Interviewer: A tyrosine on a helix, flanked by two more in loops, marks this site on a sugar 3,4-ketoisomerase QdtA cupin domain-containing protein from Alphaproteobacteria.

The target is: MKKIRKFKLKSYSRFSGKLMPINFDKKFPIKVKRIFFINGKKSKIRGEHAHKKCSQLFIPIHGKMALTIETLNNKKSIILSRSSKTTILVPPKYWCSIKFLEKNSILMVACNKYYDAYDYLESFEEYKEYLRKK

The starting nanobody is: QVQLQESGGGLVQAGGSLRLSCAASGSIIGYGKYTWYRQAPGKQREWVATMYLGAPPTYASSVEGRFTLSRDNAKNTVYLQMNSLKPEDTAVYYCNLFIGYTHYWGQGTQVTVSS

Predicted complex (target, then binder):
Amino acid sequence: MKKIRKFKLKSYSRFSGKLMPINFDKKFPIKVKRIFFINGKKSKIRGEHAHKKCSQLFIPIHGKMALTIETLNNKKSIILSRSSKTTILVPPKYWCSIKFLEKNSILMVACNKYYDAYDYLESFEEYKEYLRKK
Amino acid sequence: QVQLQESGGGLVQAGGSLRLSCAASGSIIGYGKYTWYRQAPGKQREWVATMYLGAPPTYASSVEGRFTLSRDNAKNTVYLQMNSLKPEDTAVYYCNLFIGYTHYWGQGTQVTVSS
């Protein structure tokens, strides 16, 4: 399994606000095919699935959230916040969930695959069976 | 907008068979993934089997070899054939369709296996 990786995004301050550019060039860690945004509610959990082939870059846009990443042998949680500018690349075959810790939190996710229902493993037991047969 | 109707549940003796049906209707756009789950009283929902167009079905280890998924595309219906039923298969069985980032659920059908 490929390893989870951290990446920092730059942010620039001006009178009118802050700018955080995201360039999808050759230095960007994945070849982006899709992005989506999650407007989370405080204390609510989202995700709770794994992907067979899709990599996901989790980018905190506003507020604070906990990303929990699990495999057969390991489970860890990483706090993401807009102020840290830290993003997390999660390769395929990791079980992920997100708990939103602040009101009006926004998480952006960049994916290297188009949407495909087949790519989702939607129960932890299904995920375990998928890993064992591979 | 999308509606699922499960049927085929009932009471059966251990060792018997049942066939569950999940009929889909409404505005279905694109390819979806059908999953059967089950939930016994006081227990967490358990994955049973998954079917996606063009791929072999997958099964939980507790039912593999006894349960078989099939589909009738003309009727927009997925079937779960359950053979060699055991009392521990007793549960409400739910059909799920995952399509367009959305999960659609039926109301469930009761399966009761007596010894």
């Amino acid at each position: 399994m490929k390893k989870i990786r951290k990446f920092k995004l730059k942010s620039y301050s001006r009178f009118s606000g802050k700018l955080m550019p995201i360039n999808f060039d050759k230095k960007f860690p994945i070849k982006v095919k899709r992005i989506f945004f999650i407007n989370g509610k405080k204390s609510k959990i989202r995700g709770e699935h794994a992907h067979k082939k899709c990599s996901q870059l989790f980018i905190p846009i506003h507020g604070k959230m906990a990303l929990t990443i699990e495999t057969l042998n390991n489970k860890k949680s990483i706090i993401l916040s807009r102020s840290s500018k830290t993003t997390i690349l999660v390769p395929p075959k990791y079980w992920c969930s997100i708990k939103f810790l602040e009101k009006n939190s926004i998480l952006m996710v960049a994916c290297n695959k188009y949407y495909d229902a087949y790519d989702y493993l939607e129960s932890f037991e299904e995920y375990k069976e998928y890993l064992r047969k591979k | 907008q999308v509606q699922l109707q499960e049927s085929g549940g009932g009471l059966v003796q251990a060792g018997g068979s049942l066939r569950l049906s999940c009929a889909a209707s409404g505005s279905i756009i694109g390819y979806g993934k059908y999953t059967w789950y089950r939930q016994a009283p006081g227990k967490q929902r358990e994955w049973v089997a998954t079917m996606y167009l063009g791929a072999p079905p997958t099964y939980a280890s507790s039912v593999e070899g006894r349960f078989t998924l099939s589909r009738d595309n003309a009727k927009n219906t997925v079937y779960l054939q359950m053979n060699s039923l055991k009392p521990e298969d007793t549960a409400v069985y739910y059909c799920n369709l995952f399509i367009g980032y959305t999960h659609y659920w039926g109301q469930g059908t009761q399966v009761t296996v007596s010894s």

How are variants judged?

Designer: Structures and outcomes are all computed, not measured, with each effect inferred by comparing predicted interfaces. Each variant builds on the best design so far and replaces it only by ranking higher. Numbering is sequential along each chain, not by antibody convention.

Interviewer: Take Y52R+A55N+I99V+G100E. In CDR2, Tyr52 hydrogen-bonds to target Asp116 and, like Ala55, rests against target Tyr118. In CDR3, Ile99 grazes target Tyr115, and Gly100's backbone bonds to it.

Designer: The variant ranks higher, so all four carry forward. Arg52 and Asn55 make little contact, Val99 and Glu100 behave like their predecessors, and binder Gly32 and Lys33 now engage target Tyr118. CDR1 may sit more snugly, but no single mutation can take credit.

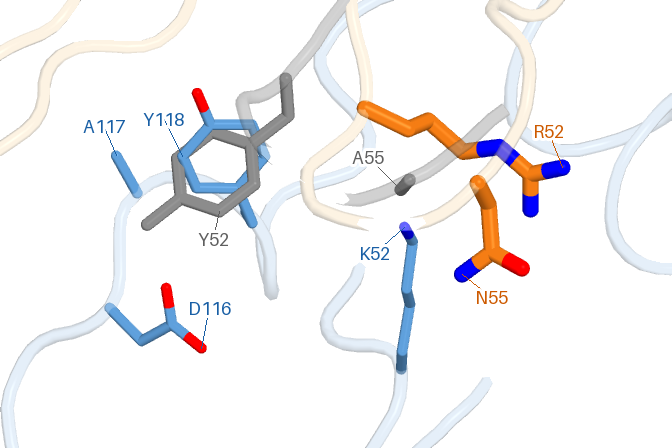
Y52R+A55N near target Lys52, Asp116 and Tyr118, with old side chains gray, new ones orange and target residues blue. Each close-up shows one of several predicted models, with close polar atoms joined by dashes; some don't hold up in repeat predictions, and the text doesn't count them.

Interviewer: What about L53W+F98L? Leu53 leans on target Tyr118, while CDR3's Phe98 nestles among target Tyr115, Ala117, Tyr120 and Glu122.

Designer: A large predicted loss, with no reliable binding arrangement. Tryptophan might crowd its spot, or leucine underfill the other.

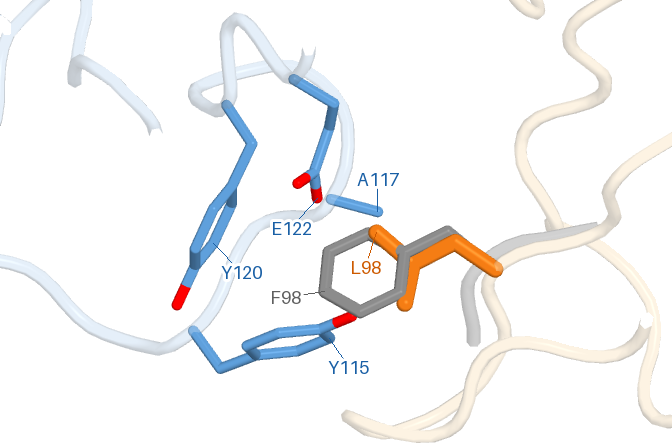
F98L with target Tyr115, Ala117, Tyr120 and Glu122.

Interviewer: And G32A+T50Y+F98Y+V99T? Besides Phe98, that changes Gly32, backbone-bonded to target Tyr118; Thr50, hydrogen-bonded to target Glu126; and Val99, skimming target Tyr115.

Designer: It ranks far lower, and the model cannot place it confidently. Three side chains grow, so crowding is plausible.

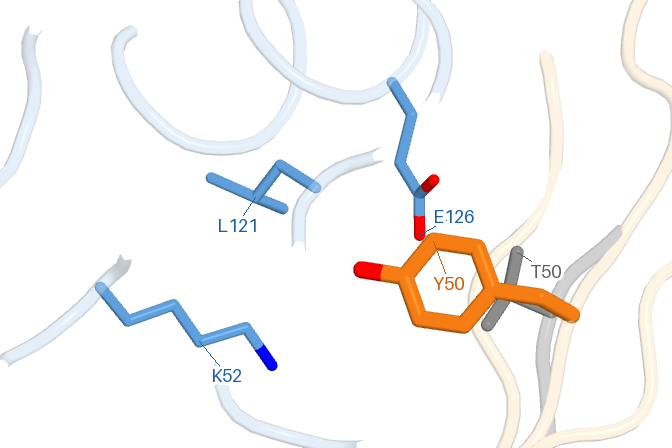
T50Y, laid onto the earlier pose, with target Lys52, Leu121 and Glu126.

Interviewer: N55E changes a CDR2 residue with no lasting target contact.

Designer: It is predicted to be beneficial and joins the best design so far. Glu55 has no consistent partner either, so contacts don't explain the gain, though attraction to this lysine-rich target might.

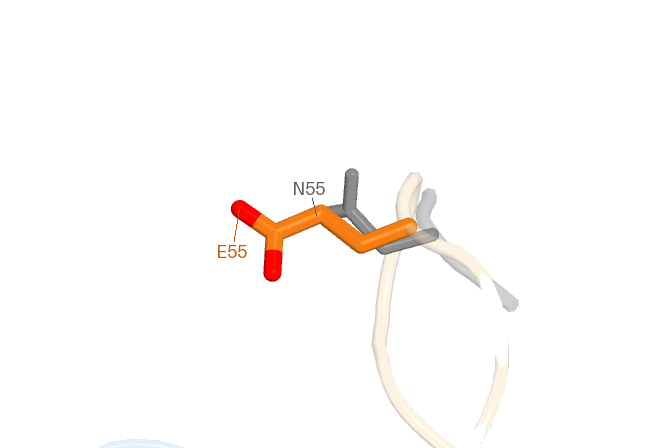
N55E, with no target residue close enough to draw.

Interviewer: What does F98L do alone, replacing the ring among target Tyr115, Ala117, Tyr120 and Glu122?

Designer: It is expected to hurt badly. Leu98 touches only Ala117 of those four, and binder Thr50 stops packing against target Glu126. Leucine is hydrophobic too, so the ring's broad, flat shape probably matters.

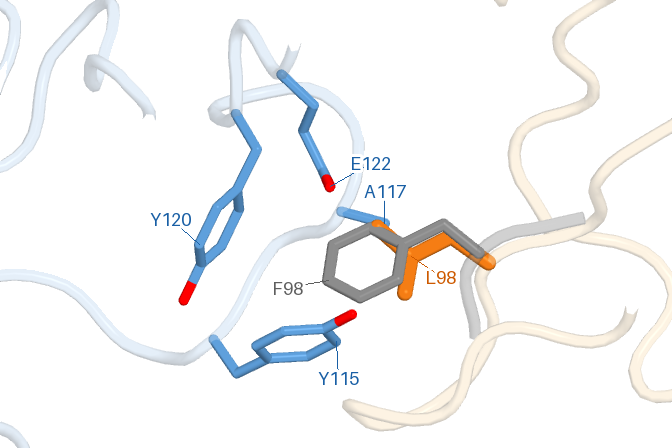
F98L beside target Tyr115, Ala117, Tyr120 and Glu122.

Interviewer: F98K+E100Y replaces that ring and Glu100, whose backbone bonds to target Tyr115.

Designer: This is much less likely to bind, by the model. Lys98 forms a salt bridge with target Glu122 but leaves Tyr115, Ala117 and Tyr120. Tyr100 keeps the backbone bond and packs against Tyr115, while binder Tyr101 loses its backbone bond there. A charge pair seems poor compensation for the ring.

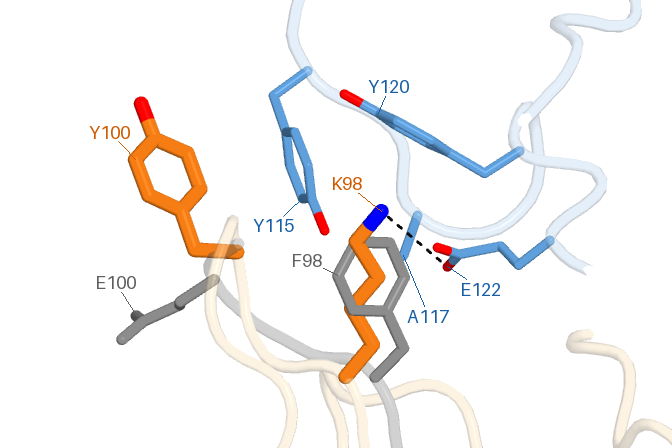
F98K+E100Y with target Tyr115, Ala117, Tyr120 and Glu122.

Interviewer: How about Y31N+H103S? CDR1's Tyr31 brushes target Tyr118, and CDR3's His103 hydrogen-bonds to target Glu122.

Designer: A predicted gain, and both are kept. Asn31 stays peripheral, and Ser103's small hydroxyl preserves the bond. Binder Arg71 gains a hydrogen bond to target Tyr118, while binder Trp47 loses touch with target Ser123. Smaller side chains may let the nanobody settle differently.

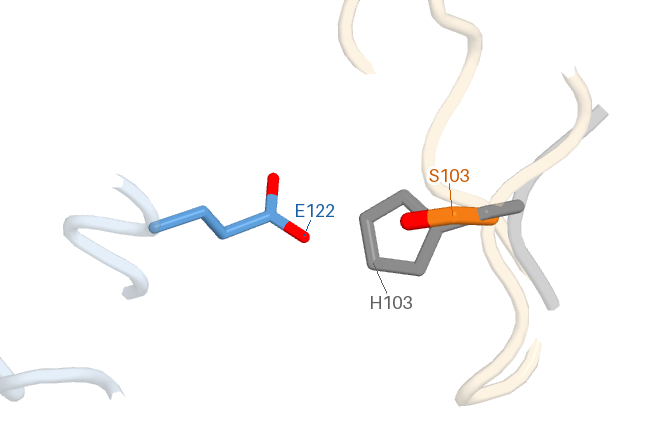
H103S with target Glu122.

Interviewer: T50I+F98L removes the hydroxyl bonded to target Glu126 and the ring against target Tyr120.

Designer: It ranks far lower, without a trustworthy pose. F98L already hurts alone, so isoleucine's share is unclear, although its side chain cannot hydrogen-bond.

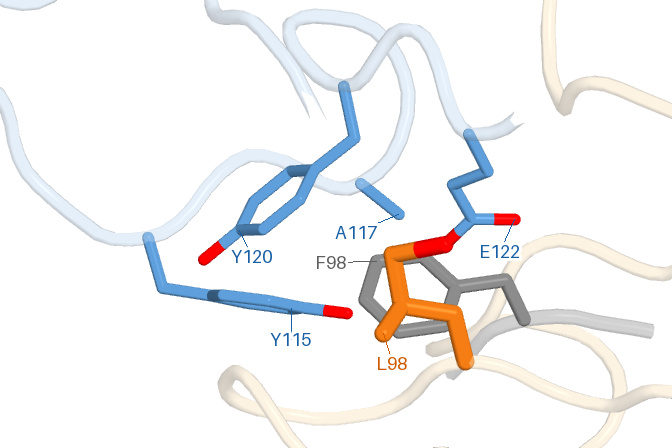
F98L near target Tyr115, Ala117, Tyr120 and Glu122.

Interviewer: Consider L53Y+Y101F. Leu53 contacts target Tyr118. Tyr101 hydrogen-bonds to target Arg34, lies against target Tyr115 and bonds to it through the backbone.

Designer: The pair is predicted to be strongly deleterious, and no dependable complex emerges. Phenylalanine lacks the hydroxyl that presumably reaches Arg34, but extra bulk at 53 could also be responsible.

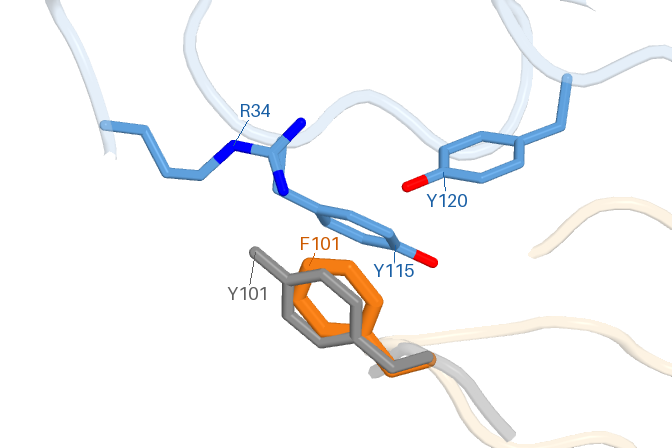
Y101F with target Arg34, Tyr115 and Tyr120.

Interviewer: And N31E+R52K+Y59F+Y101D? Tyr101 holds target Arg34 and Tyr115. Asn31 grazes target Ala117 and Tyr118, Arg52 target Lys52 and Tyr118, and Tyr59 target Glu129.

Designer: The predicted loss is large. Asp101 turns to target Arg46 and His49, leaving binder Glu100 to pair with Arg34. Glu31 and Phe59 contribute little contact, and the binder's new Lys52 approaches the target's Lys52. Repulsion and the missing ring may outweigh the new salt bridges.

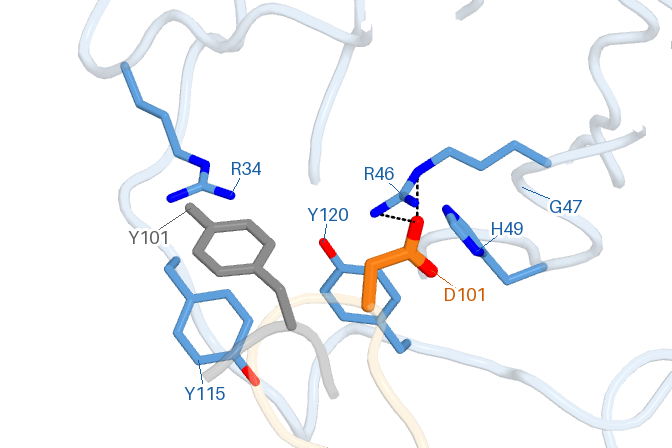
Y101D with target Arg34, Arg46, His49 and Tyr115.

Interviewer: G32S+R52N+F98K+E100G alters the backbone partners of target Tyr118 and Tyr115, the lightly touching Arg52, and the ring against target Tyr120.

Designer: It ranks lower. Ser32 and Gly100 retain their backbone bonds, and Asn52 rests on target Tyr118. Lys98 offers only a salt bridge to target Glu122, and binder Tyr101 lets go of target Arg34. Lost packing at 98 probably contributes.

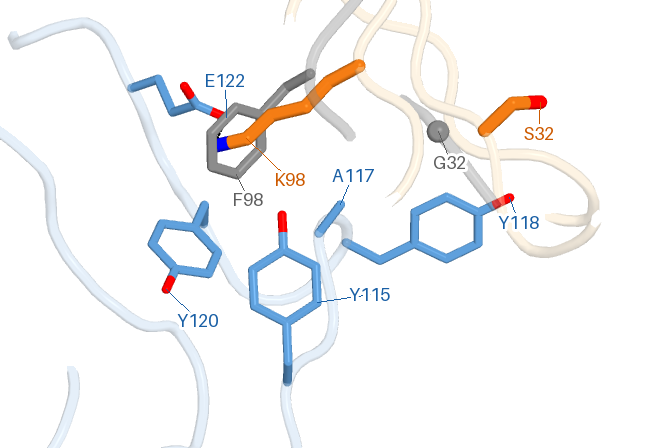
F98K+G32S with target Tyr115, Tyr118, Tyr120 and Glu122.

Interviewer: G32Y+F98Y puts tyrosines in place of the glycine bonded to target Tyr118 and the phenylalanine against target Ala117 and Tyr120.

Designer: That is expected to hurt greatly. Tyr32 keeps the backbone bond, and Tyr98 hydrogen-bonds to target Glu122 but loses target Tyr115. Binder Arg71 also releases Tyr118. Either addition could be displacing the loops.

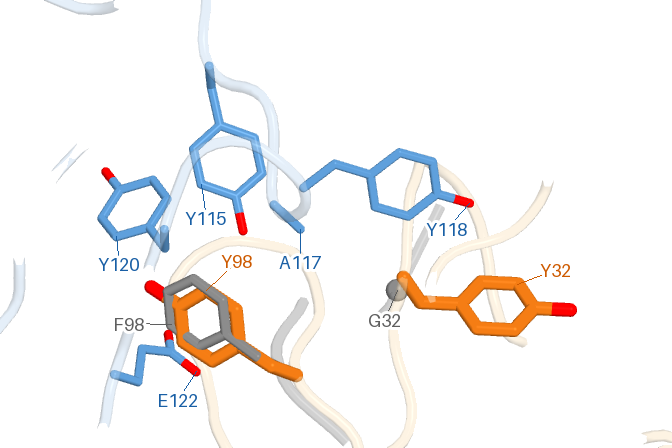
F98Y+G32Y with target Tyr115, Tyr118, Tyr120 and Glu122.

Interviewer: What of K33G+F98M? Alongside Phe98's packing, Lys33 bonds to the backbone of target Ala117 and Tyr120 and forms a salt bridge with target Glu122.

Designer: The model finds it far less likely to bind and gives no convincing pose. Glycine cannot replace those side-chain bonds, and flexible methionine probably mimics a ring poorly.

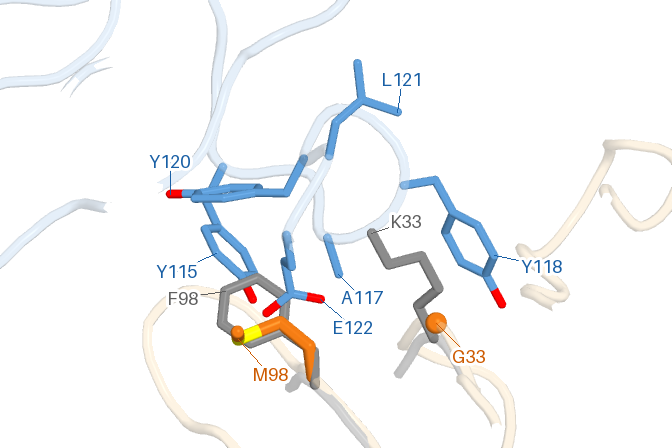
F98M+K33G, laid onto the earlier pose, with target Ala117, Tyr118, Tyr120 and Glu122.

Interviewer: G32V alone adds a branched side chain where the binder's backbone bonds to target Tyr118.

Designer: It is predicted to be deleterious. The bond survives and binder Asn31 moves against Tyr118, but binder Arg71 loses its hold there. Glycine's smallness or flexibility may suit this loop.

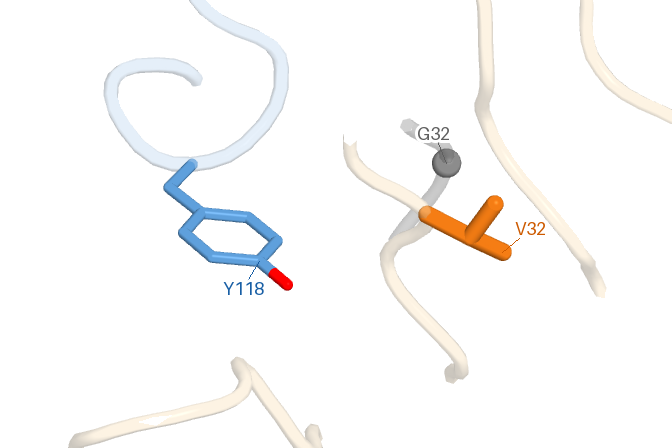
G32V with target Tyr118.

Interviewer: R52K+F98L+E100D+Y101T changes Arg52, near target Lys52, and three residues touching target Tyr115, including Arg34's partner.

Designer: It ranks far lower, with its placement uncertain. F98L could suffice to explain that, and a second aromatic ring disappears too.

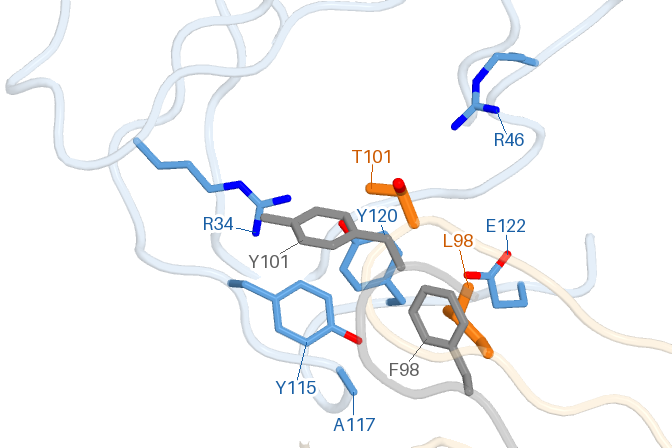
F98L+Y101T with target Arg34, Tyr115, Tyr120 and Glu122.

Interviewer: And V99Q, where valine only skims target Tyr115?

Designer: A predicted gain, so it stays. Gln99 touches just as lightly. Binder Arg52 gains a bond to target Tyr118's backbone despite nearing target Lys52, and binder Trp47 regains target Ser123. Meanwhile binder Gly32 releases Tyr118, and Lys33 releases target Ala117. The benefit looks indirect, and these trades don't clearly explain it.

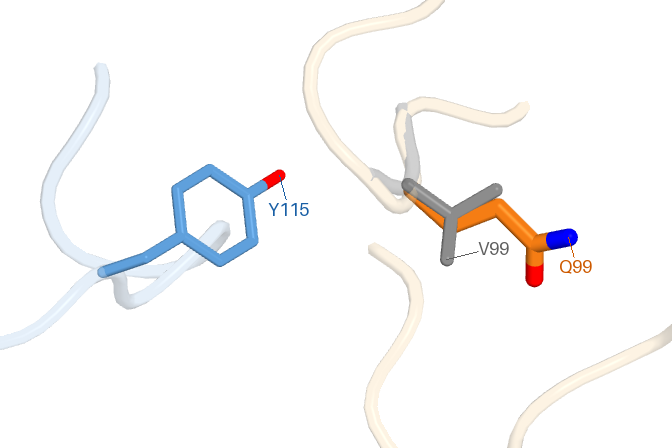
V99Q with target Tyr115.

Interviewer: Which design is best overall?

Designer: That one, carrying Y31N+Y52R+A55E+I99Q+G100E+H103S. It ranks far higher than the start, with a confidently predicted interface.

Its sequence is: QVQLQESGGGLVQAGGSLRLSCAASGSIIGNGKYTWYRQAPGKQREWVATMRLGEPPTYASSVEGRFTLSRDNAKNTVYLQMNSLKPEDTAVYYCNLFQEYTSYWGQGTQVTVSS

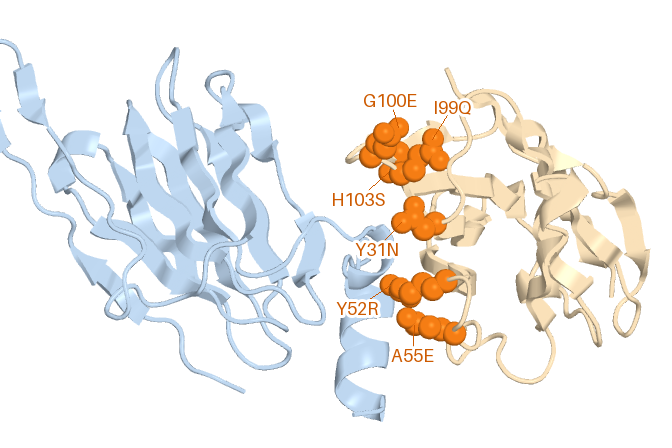
The final complex, with target pale blue, binder pale orange and side chains differing from the start as orange spheres.

Interviewer: What does this target want from a binder?

Designer: The predictions favor phenylalanine at 98, against target Ala117, Tyr120 and Glu122. They also support Tyr101 for target Arg34 and Tyr115, Lys33 for target Tyr120 and Glu122, Thr50's hydroxyl for target Glu126, and Leu53 for target Tyr118, though these four never change alone. Framework Trp47 covers the target's acidic helix.

Polar residues suit the edges. In the final model, binder Arg52, Glu55 and Glu64 pair with target Glu126, Lys52 and Lys133 respectively, and glutamine is preferred to valine at 99. The predictions argue against enlarging the binder's Gly32 or trading its interface rings for smaller or charged side chains, even when a new salt bridge appears.